The binder covers a largely hydrophobic surface of a PRELI/MSF1 domain-containing protein from Aphanomyces. Helices and loops rich in aromatic side chains flank a stretch of strands, with polar and charged groups scattered among them. The binder is a 78-residue miniprotein with three helices.

Target sequence: MGRVQRSEHVFAYPWEVVSAAFWRKYPHPMLPHVEKMEVISRFLDEQGCLHTARLGKCTPANVPSWVTRVLGTHYSYVYEESVCDPVDKTLRLQSANLSFRSLAVVDEICSYSAPPRLSSSAPTTLYTQTSRVRAFFPFVSRAFEEYWVERGTEAAHQGISAMEDLCSEQCHTPR

Starting binder sequence: SDDVTEEDEKELVELAKEVDKEYAFSPFNPYYILAMIYILMQMVLFKIKKRRKKAGIDEELTPEQEEEIVKELVKSLQ

Predicted starting complex, target first:
Amino acid sequence: MGRVQRSEHVFAYPWEVVSAAFWRKYPHPMLPHVEKMEVISRFLDEQGCLHTARLGKCTPANVPSWVTRVLGTHYSYVYEESVCDPVDKTLRLQSANLSFRSLAVVDEICSYSAPPRLSSSAPTTLYTQTSRVRAFFPFVSRAFEEYWVERGTEAAHQGISAMEDLCSEQCHTPR
Amino acid sequence: SDDVTEEDEKELVELAKEVDKEYAFSPFNPYYILAMIYILMQMVLFKIKKRRKKAGIDEELTPEQEEEIVKELVKSLQ
């Protein structure tokens, strides 16, 4: 049985600020388990949308050596695809673990978009996230998936806070 | 099968929280799969230990036995 978790957040920054901050998200002090995201392909299509595929290498610090001995590796890979449309002001991405999919699967779809502008109000950016988890361990998968959904709201807040921090840094102009 | 009572779910969730404390703030995304697997391994071992006690098996598992149980489990899932 799999579970789905959804989150939304409104950043009080224009889309250009938030989308630029996204490309600086990893590594981040609040997200230390992601060592580096490597761009494996990137191109502009005919509509001027930027397509990026990245591979992330992840090594959480507090995984005991016996766990890595059982799994045969110290790290895992995450695959991310994204499409950035600077005209419509949308950045949509999909990510999933490549490693250990027979043990657990996590898939995630995120979007950063500028809402329709109906006035001269301060610009904002809507963030949406949909994540799905399924664990294949006997006895415990349902309890874990329930915990993961509960924990996921709190964890999403941490990721959102990292993005808020990055946006704040970009907007620190003394004048 | 994966039949878990409501009381068992609460115990397993509490164990997951205890193991998760070692990671402070873990993001909810695919990037944390190793820690998720470690939590899952601990939950399975906890459940196995509890079933052994209910069956009257008083011997505690050694760390080497726990590792072997989890290793065989992982092989069976692959």

All structures and binding effects here come from a computer model's assessment of the interface, not from measurement. Each trial mutates the current lead, which at first is the starting binder.

## Trial 1: F28L

Problem: What does F28L do in the loop between the binder's first two helices?

Solution: It gives a predicted gain and becomes the current lead. Phenylalanine lies against target W148, G152 and A155, while leucine keeps only W148. The contacts alone do not explain the gain, though a smaller hydrophobic side chain may fit more easily.

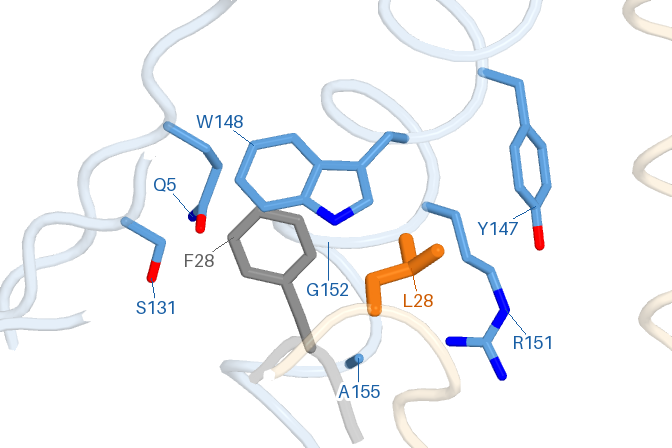
F28L near target W148, G152 and A155, with the old side chain gray, the new one orange and target residues blue. Dashes in these pictures mark polar contacts in a single prediction; the text counts only contacts that most of the models share.

## Trial 2: E9D and L45A

Problem: How does the binder fare with E9D in helix 1 and L45A in helix 2?

Solution: Predicted binding is about the same, so neither is kept. Aspartate preserves glutamate's salt bridge to target R142, though it sits near the like charge of target E146. Binder L45 only grazes target W66, so alanine probably has little to lose.

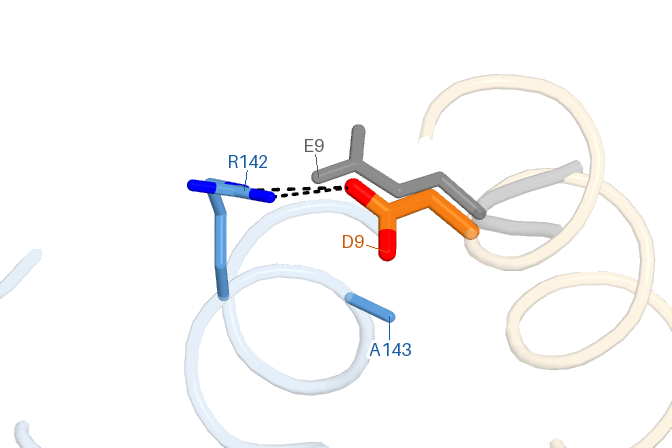
E9D beside target R142 and A143.

## Trial 3: L40W

Problem: What follows from L40W in helix 2?

Solution: The result is a large predicted loss. Leucine nestles among target A135, F137 and F144. Tryptophan keeps F137 and hydrogen-bonds to the backbone of target P138, but gives up A135 and F144, while binder M41 and V44 lose target F137. The ring seems too bulky for leucine's place.

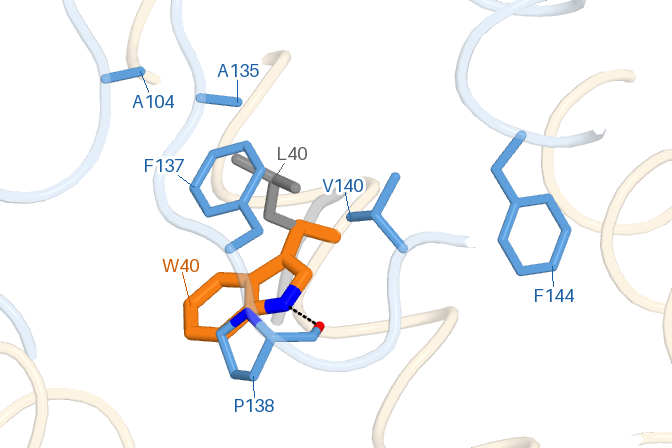
L40W among target A135, F137, P138 and F144.

## Trial 4: Y23N

Problem: How does Y23N, at the end of helix 1, affect the design?

Solution: It is expected to enhance affinity and is carried forward. Tyrosine rests against target N62, whereas asparagine hydrogen-bonds to it through its own backbone. Nearby, binder F25 gains target N62 and V63, and the backbone of binder S26 bonds to target R151, suggesting a better-seated loop.

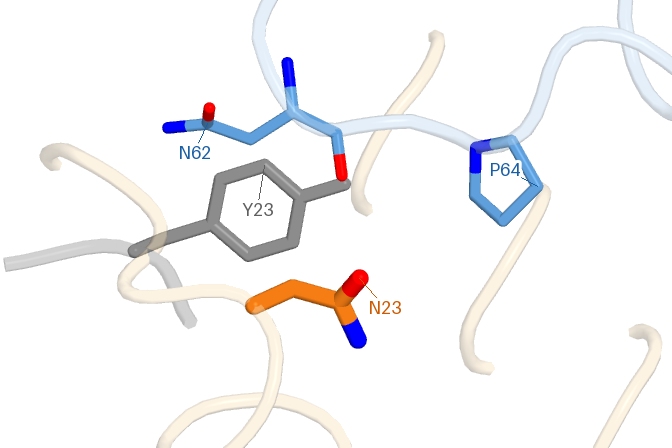
Y23N near target N62 and P64, with the old binder laid onto the new pose.

## Trial 5: F25I

Problem: What happens with F25I in that loop?

Solution: The variant is less likely to bind, by the model. Phenylalanine contacts target N62 and V63, and its backbone hydrogen-bonds to target R151. Isoleucine only brushes N62 and R151, and binder S26 and P27 lose contacts too. The ring may brace this stretch of loop.

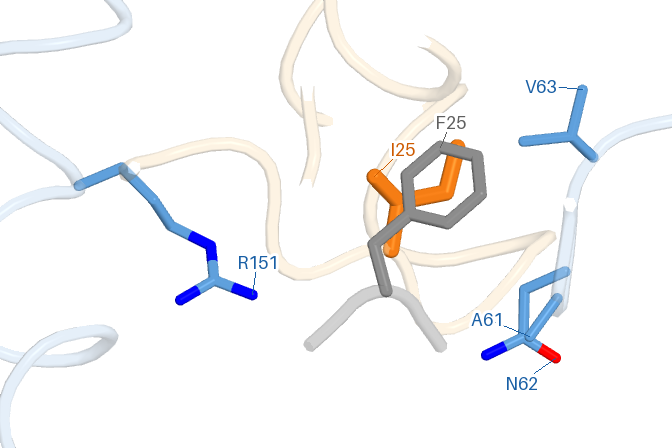
F25I with target N62, V63 and R151.

## Trial 6: I33W

Problem: What is the effect of I33W at the start of helix 2?

Solution: It is predicted to diminish binding sharply. Tryptophan keeps isoleucine's contacts with target N97 and A104 and adds F100 and V106. However, binder L28 loses target Y147 and its hydrogen bond to target W148, and binder P30 loses target S95. The added bulk probably displaces the loop.

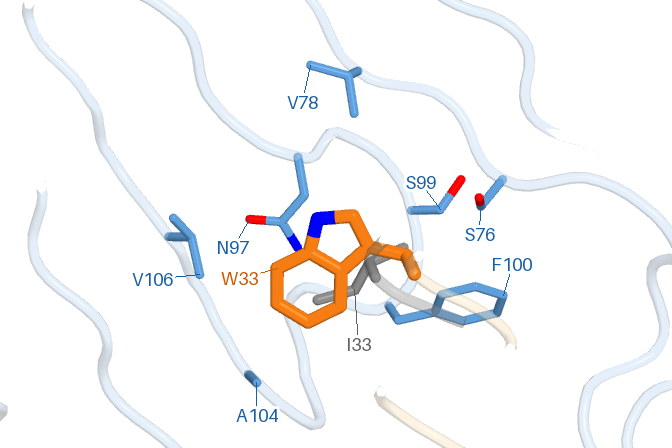
I33W among target N97, F100, A104 and V106.

## Trial 7: A16S

Problem: Does A16S in helix 1 make a difference?

Solution: It is expected to reduce affinity. Both side chains touch target Y147, but serine's hydroxyl may be costly to bury against that ring. The backbone hydrogen bond from binder N23 to target N62 also disappears.

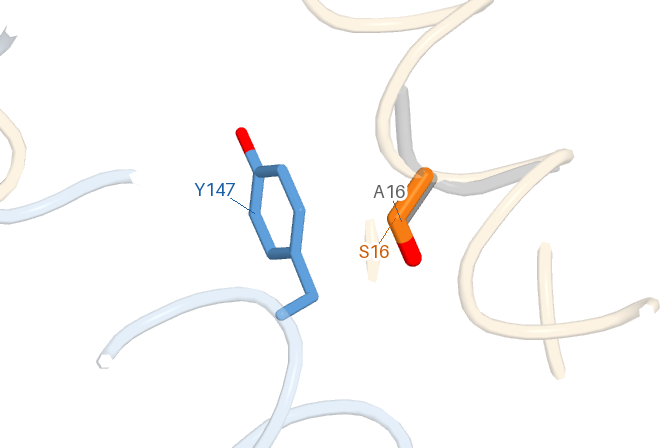
A16S beside target Y147.

## Trial 8: P27W and L40I

Problem: What comes of pairing P27W in the loop with L40I in helix 2?

Solution: Together they bring a predicted loss. Tryptophan retains proline's contacts with target A155 and Q158 and adds G159. Isoleucine keeps target F137 and F144 but misses A135. Either a less rigid loop or the altered branching at position 40 could be responsible.

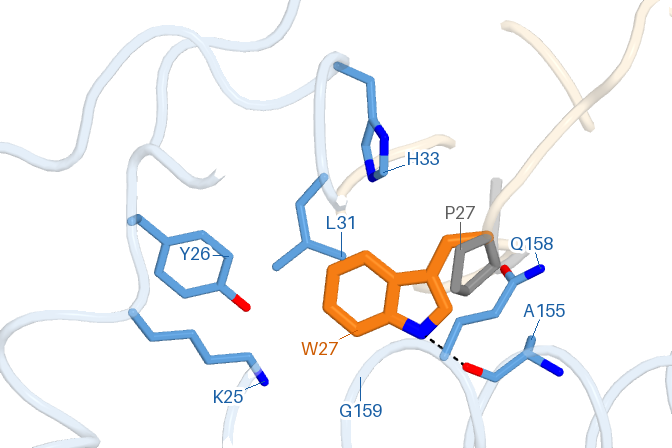
P27W near target A155, Q158 and G159.

## Trial 9: I37W and Y38I

Problem: How do I37W and Y38I, neighbors in helix 2, perform together?

Solution: By the model, this variant is far less likely to bind. In the current lead, I37 meets target L71, F100 and L103, and Y38 meets target V63, P64, W66 and V67. The variant cannot be placed reliably, so its contacts are unknown. Crowding at 37 and loss of the ring at 38 are both plausible causes.

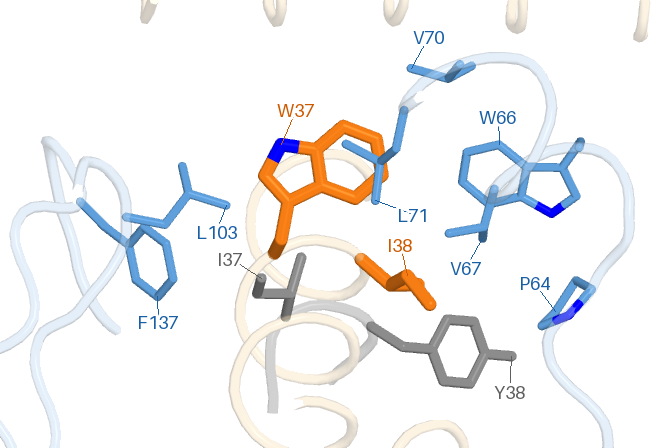
I37W and Y38I with target P64, W66, V67, L71 and L103.

## Trial 10: K47M

Problem: What does K47M change, farther along helix 2?

Solution: Expected affinity holds roughly steady, and lysine stays. Lysine lies along target F139, while methionine only skims F139 and V140. Neither the charge nor that contact appears decisive.

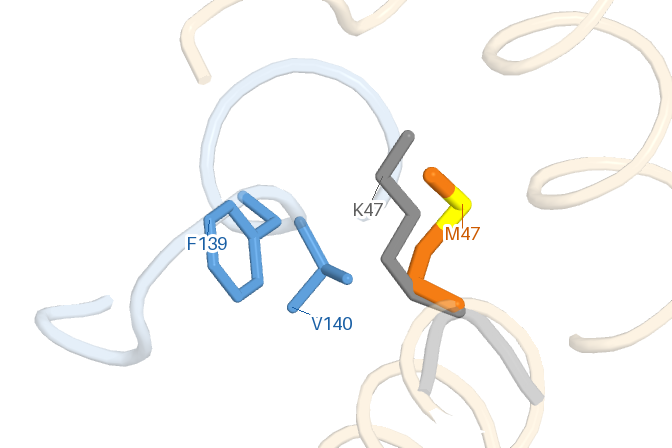
K47M beside target F139 and V140.

## Trial 11: M36L

Problem: How does the design respond to M36L in helix 2?

Solution: The mutation is predicted to diminish binding. Methionine spans target V106 and F144, but leucine reaches only F144, and the binder's loop contacts shift. A long, flexible chain seems to fill this space better than a branched one.

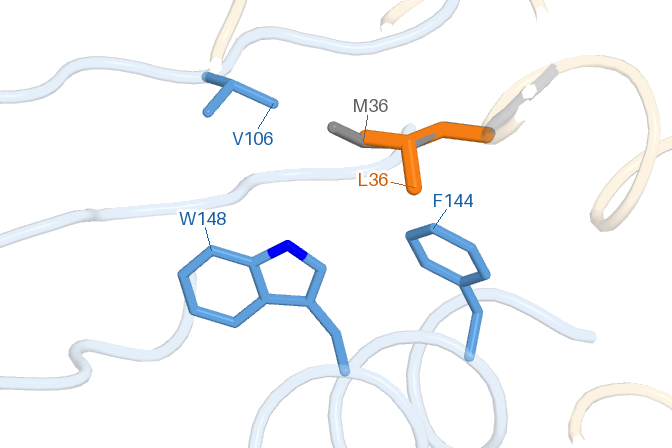
M36L with target V106, F144 and W148.

## Trial 12: L77Y

Problem: What does L77Y do near the end of helix 3?

Solution: It is expected to reduce affinity greatly. Leucine sits against target L103, F136 and F137. Tyrosine trades F137 for P138 and gains backbone-mediated hydrogen bonds with target S102 and F136, while binder S26 loses its bond to target R151. The new polar contacts apparently cannot replace leucine's hydrophobic fit.

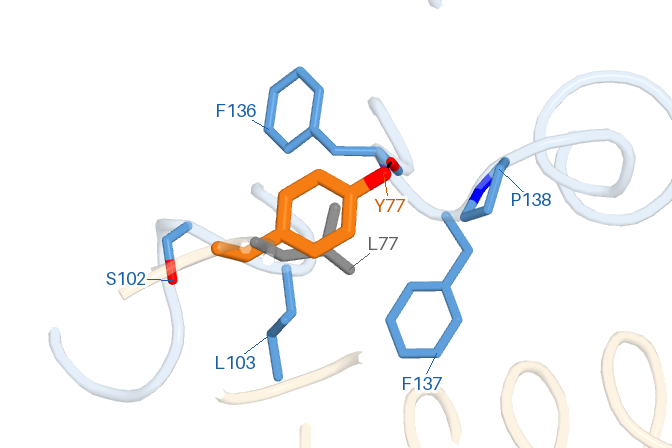
L77Y among target S102, L103, F136, F137 and P138.

## Trial 13: P30Q and V44Y

Problem: What results from P30Q in the loop together with V44Y in helix 2?

Solution: The pair is predicted to boost binding, and both join the current lead. Glutamine keeps much of proline's contact with the target's strands and adds hydrogen bonds to target S95 and E108, which proline's side chain cannot form. Position 44 moves from target F137 and V140 to P138 and F139, whose rings suit an aromatic partner. Either mutation, or both, may account for the gain.

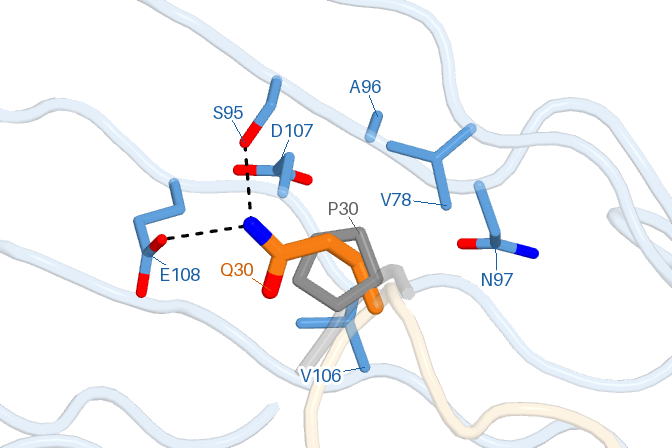
P30Q with target V78, S95, V106 and E108.

## Trial 14: S26P

Problem: How does S26P in the loop compare with the current lead?

Solution: There is no clear predicted change, so serine remains. Proline keeps the backbone hydrogen bond to target R151 and adds contact with target A61. Because the bond uses the binder's backbone, it probably does not need serine's hydroxyl.

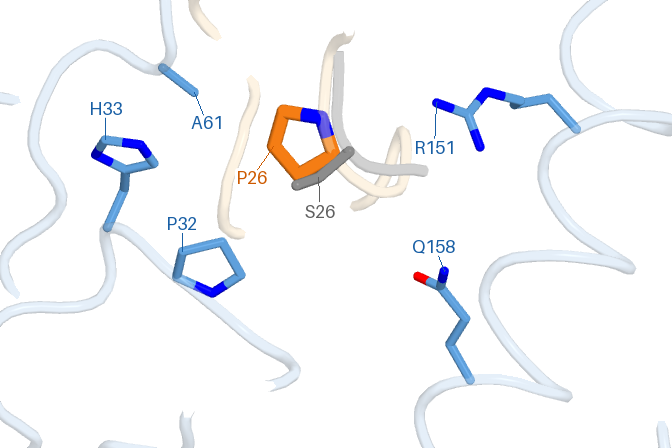
S26P near target A61 and R151.

## Trial 15: N29S and L34F

Problem: What happens when N29S in the loop accompanies L34F in helix 2?

Solution: The variant is about as likely to bind, by the model, and is set aside. Position 29 makes only glancing contact either way. Phenylalanine extends leucine's footprint on target P60 and F100 to neighbors including V63, L71 and Y75. Lost hydrogen bonds, from binder L28 to target W148 and binder Y31 to target Y26, may offset that extra coverage.

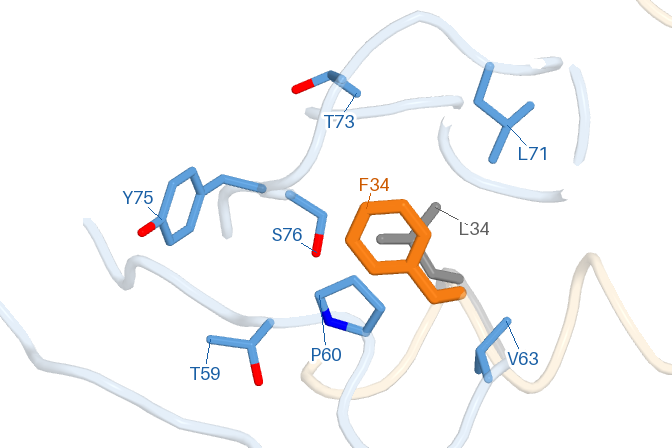
L34F among target P60, V63, L71 and Y75.

## Trial 16: S26D and M43Y

Problem: What is the outcome of S26D in the loop with M43Y in helix 2?

Solution: A large predicted loss follows. Aspartate retains the backbone bond to target R151 and touches target H33. Methionine fits against target V140, A143 and F144, whereas tyrosine meets only F139, and helix 1 contacts with target R142 and A143 thin out. Vacating that hydrophobic patch is a plausible cause, but the new charge at 26 could contribute.

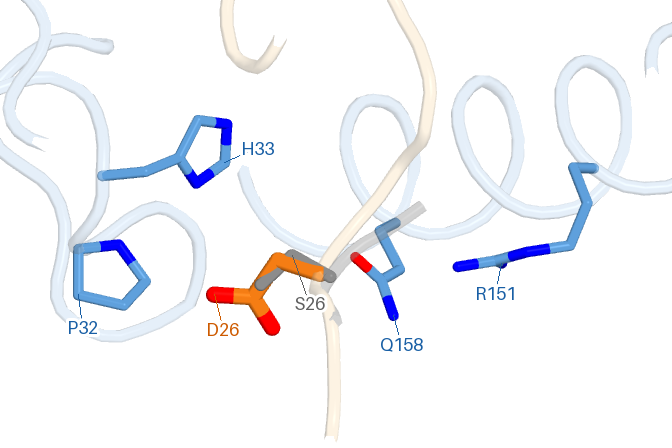
S26D near target H33 and R151.

## Trial 17: P27V and Y38W

Problem: How do P27V in the loop and Y38W in helix 2 fare?

Solution: Predicted affinity is essentially unchanged, and the current lead stands. Valine keeps target A155 but exchanges E154 and Q158 for target H33. Tryptophan covers target P64, W66 and V67 just as tyrosine does, suggesting that either ring can serve.

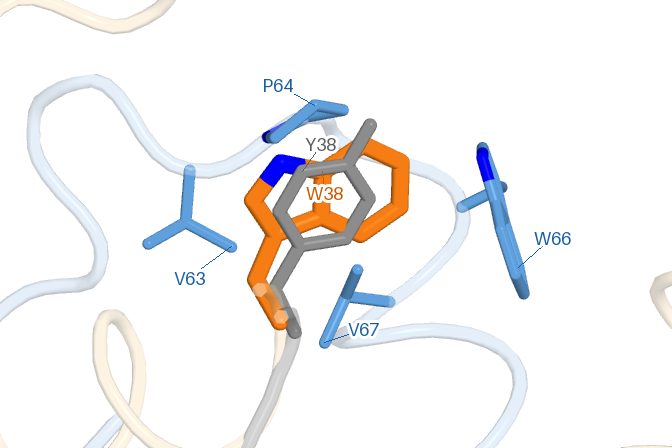
Y38W beside target P64, W66 and V67.

## The best design

The best design in the series carries Y23N, F28L, P30Q and V44Y. It shows a large predicted gain over the starting binder, and its interface is modelled with confidence.

Final binder sequence: SDDVTEEDEKELVELAKEVDKENAFSPLNQYYILAMIYILMQMYLFKIKKRRKKAGIDEELTPEQEEEIVKELVKSLQ

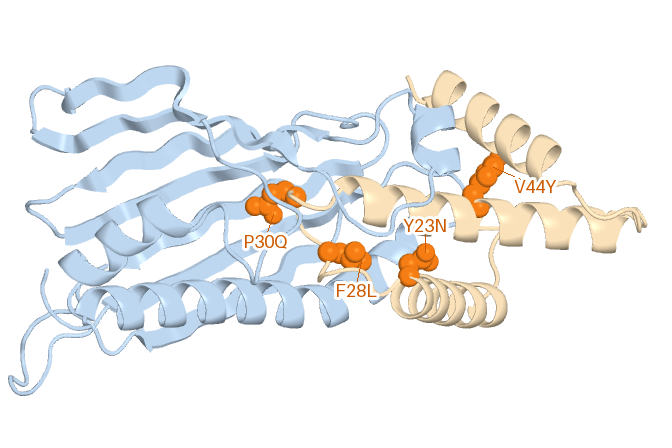
The whole final complex, with the target pale blue, the binder pale orange and side chains that differ from the start as orange spheres.

## What does this target want from a binder?

The predictions favor a closely fitted hydrophobic face on binder helix 2, supported by L77 on helix 3. That means isoleucine at 33, flexible methionine at 36 and leucine at 40. Paired mutations suggest, less firmly, isoleucine at 37, an aromatic ring at 38 and methionine at 43. On helix 1, small nonpolar A16 suits target Y147, while binder E9 and D20 form modelled salt bridges to target R142 and R151.

In and around the binder's loop, the predictions favor asparagine at 23, phenylalanine at 25 and leucine at 28, with backbone hydrogen bonds to target N62, R151 and W148. Glutamine at 30, bonding to target S95 and E108, is favored in combination with tyrosine at 44.

The main things to avoid are large aromatic side chains at binder positions 33, 40 and 77, and possibly at 37 and 43. Added contacts or hydrogen bonds do not reliably improve predicted binding when they come at the cost of the existing fit.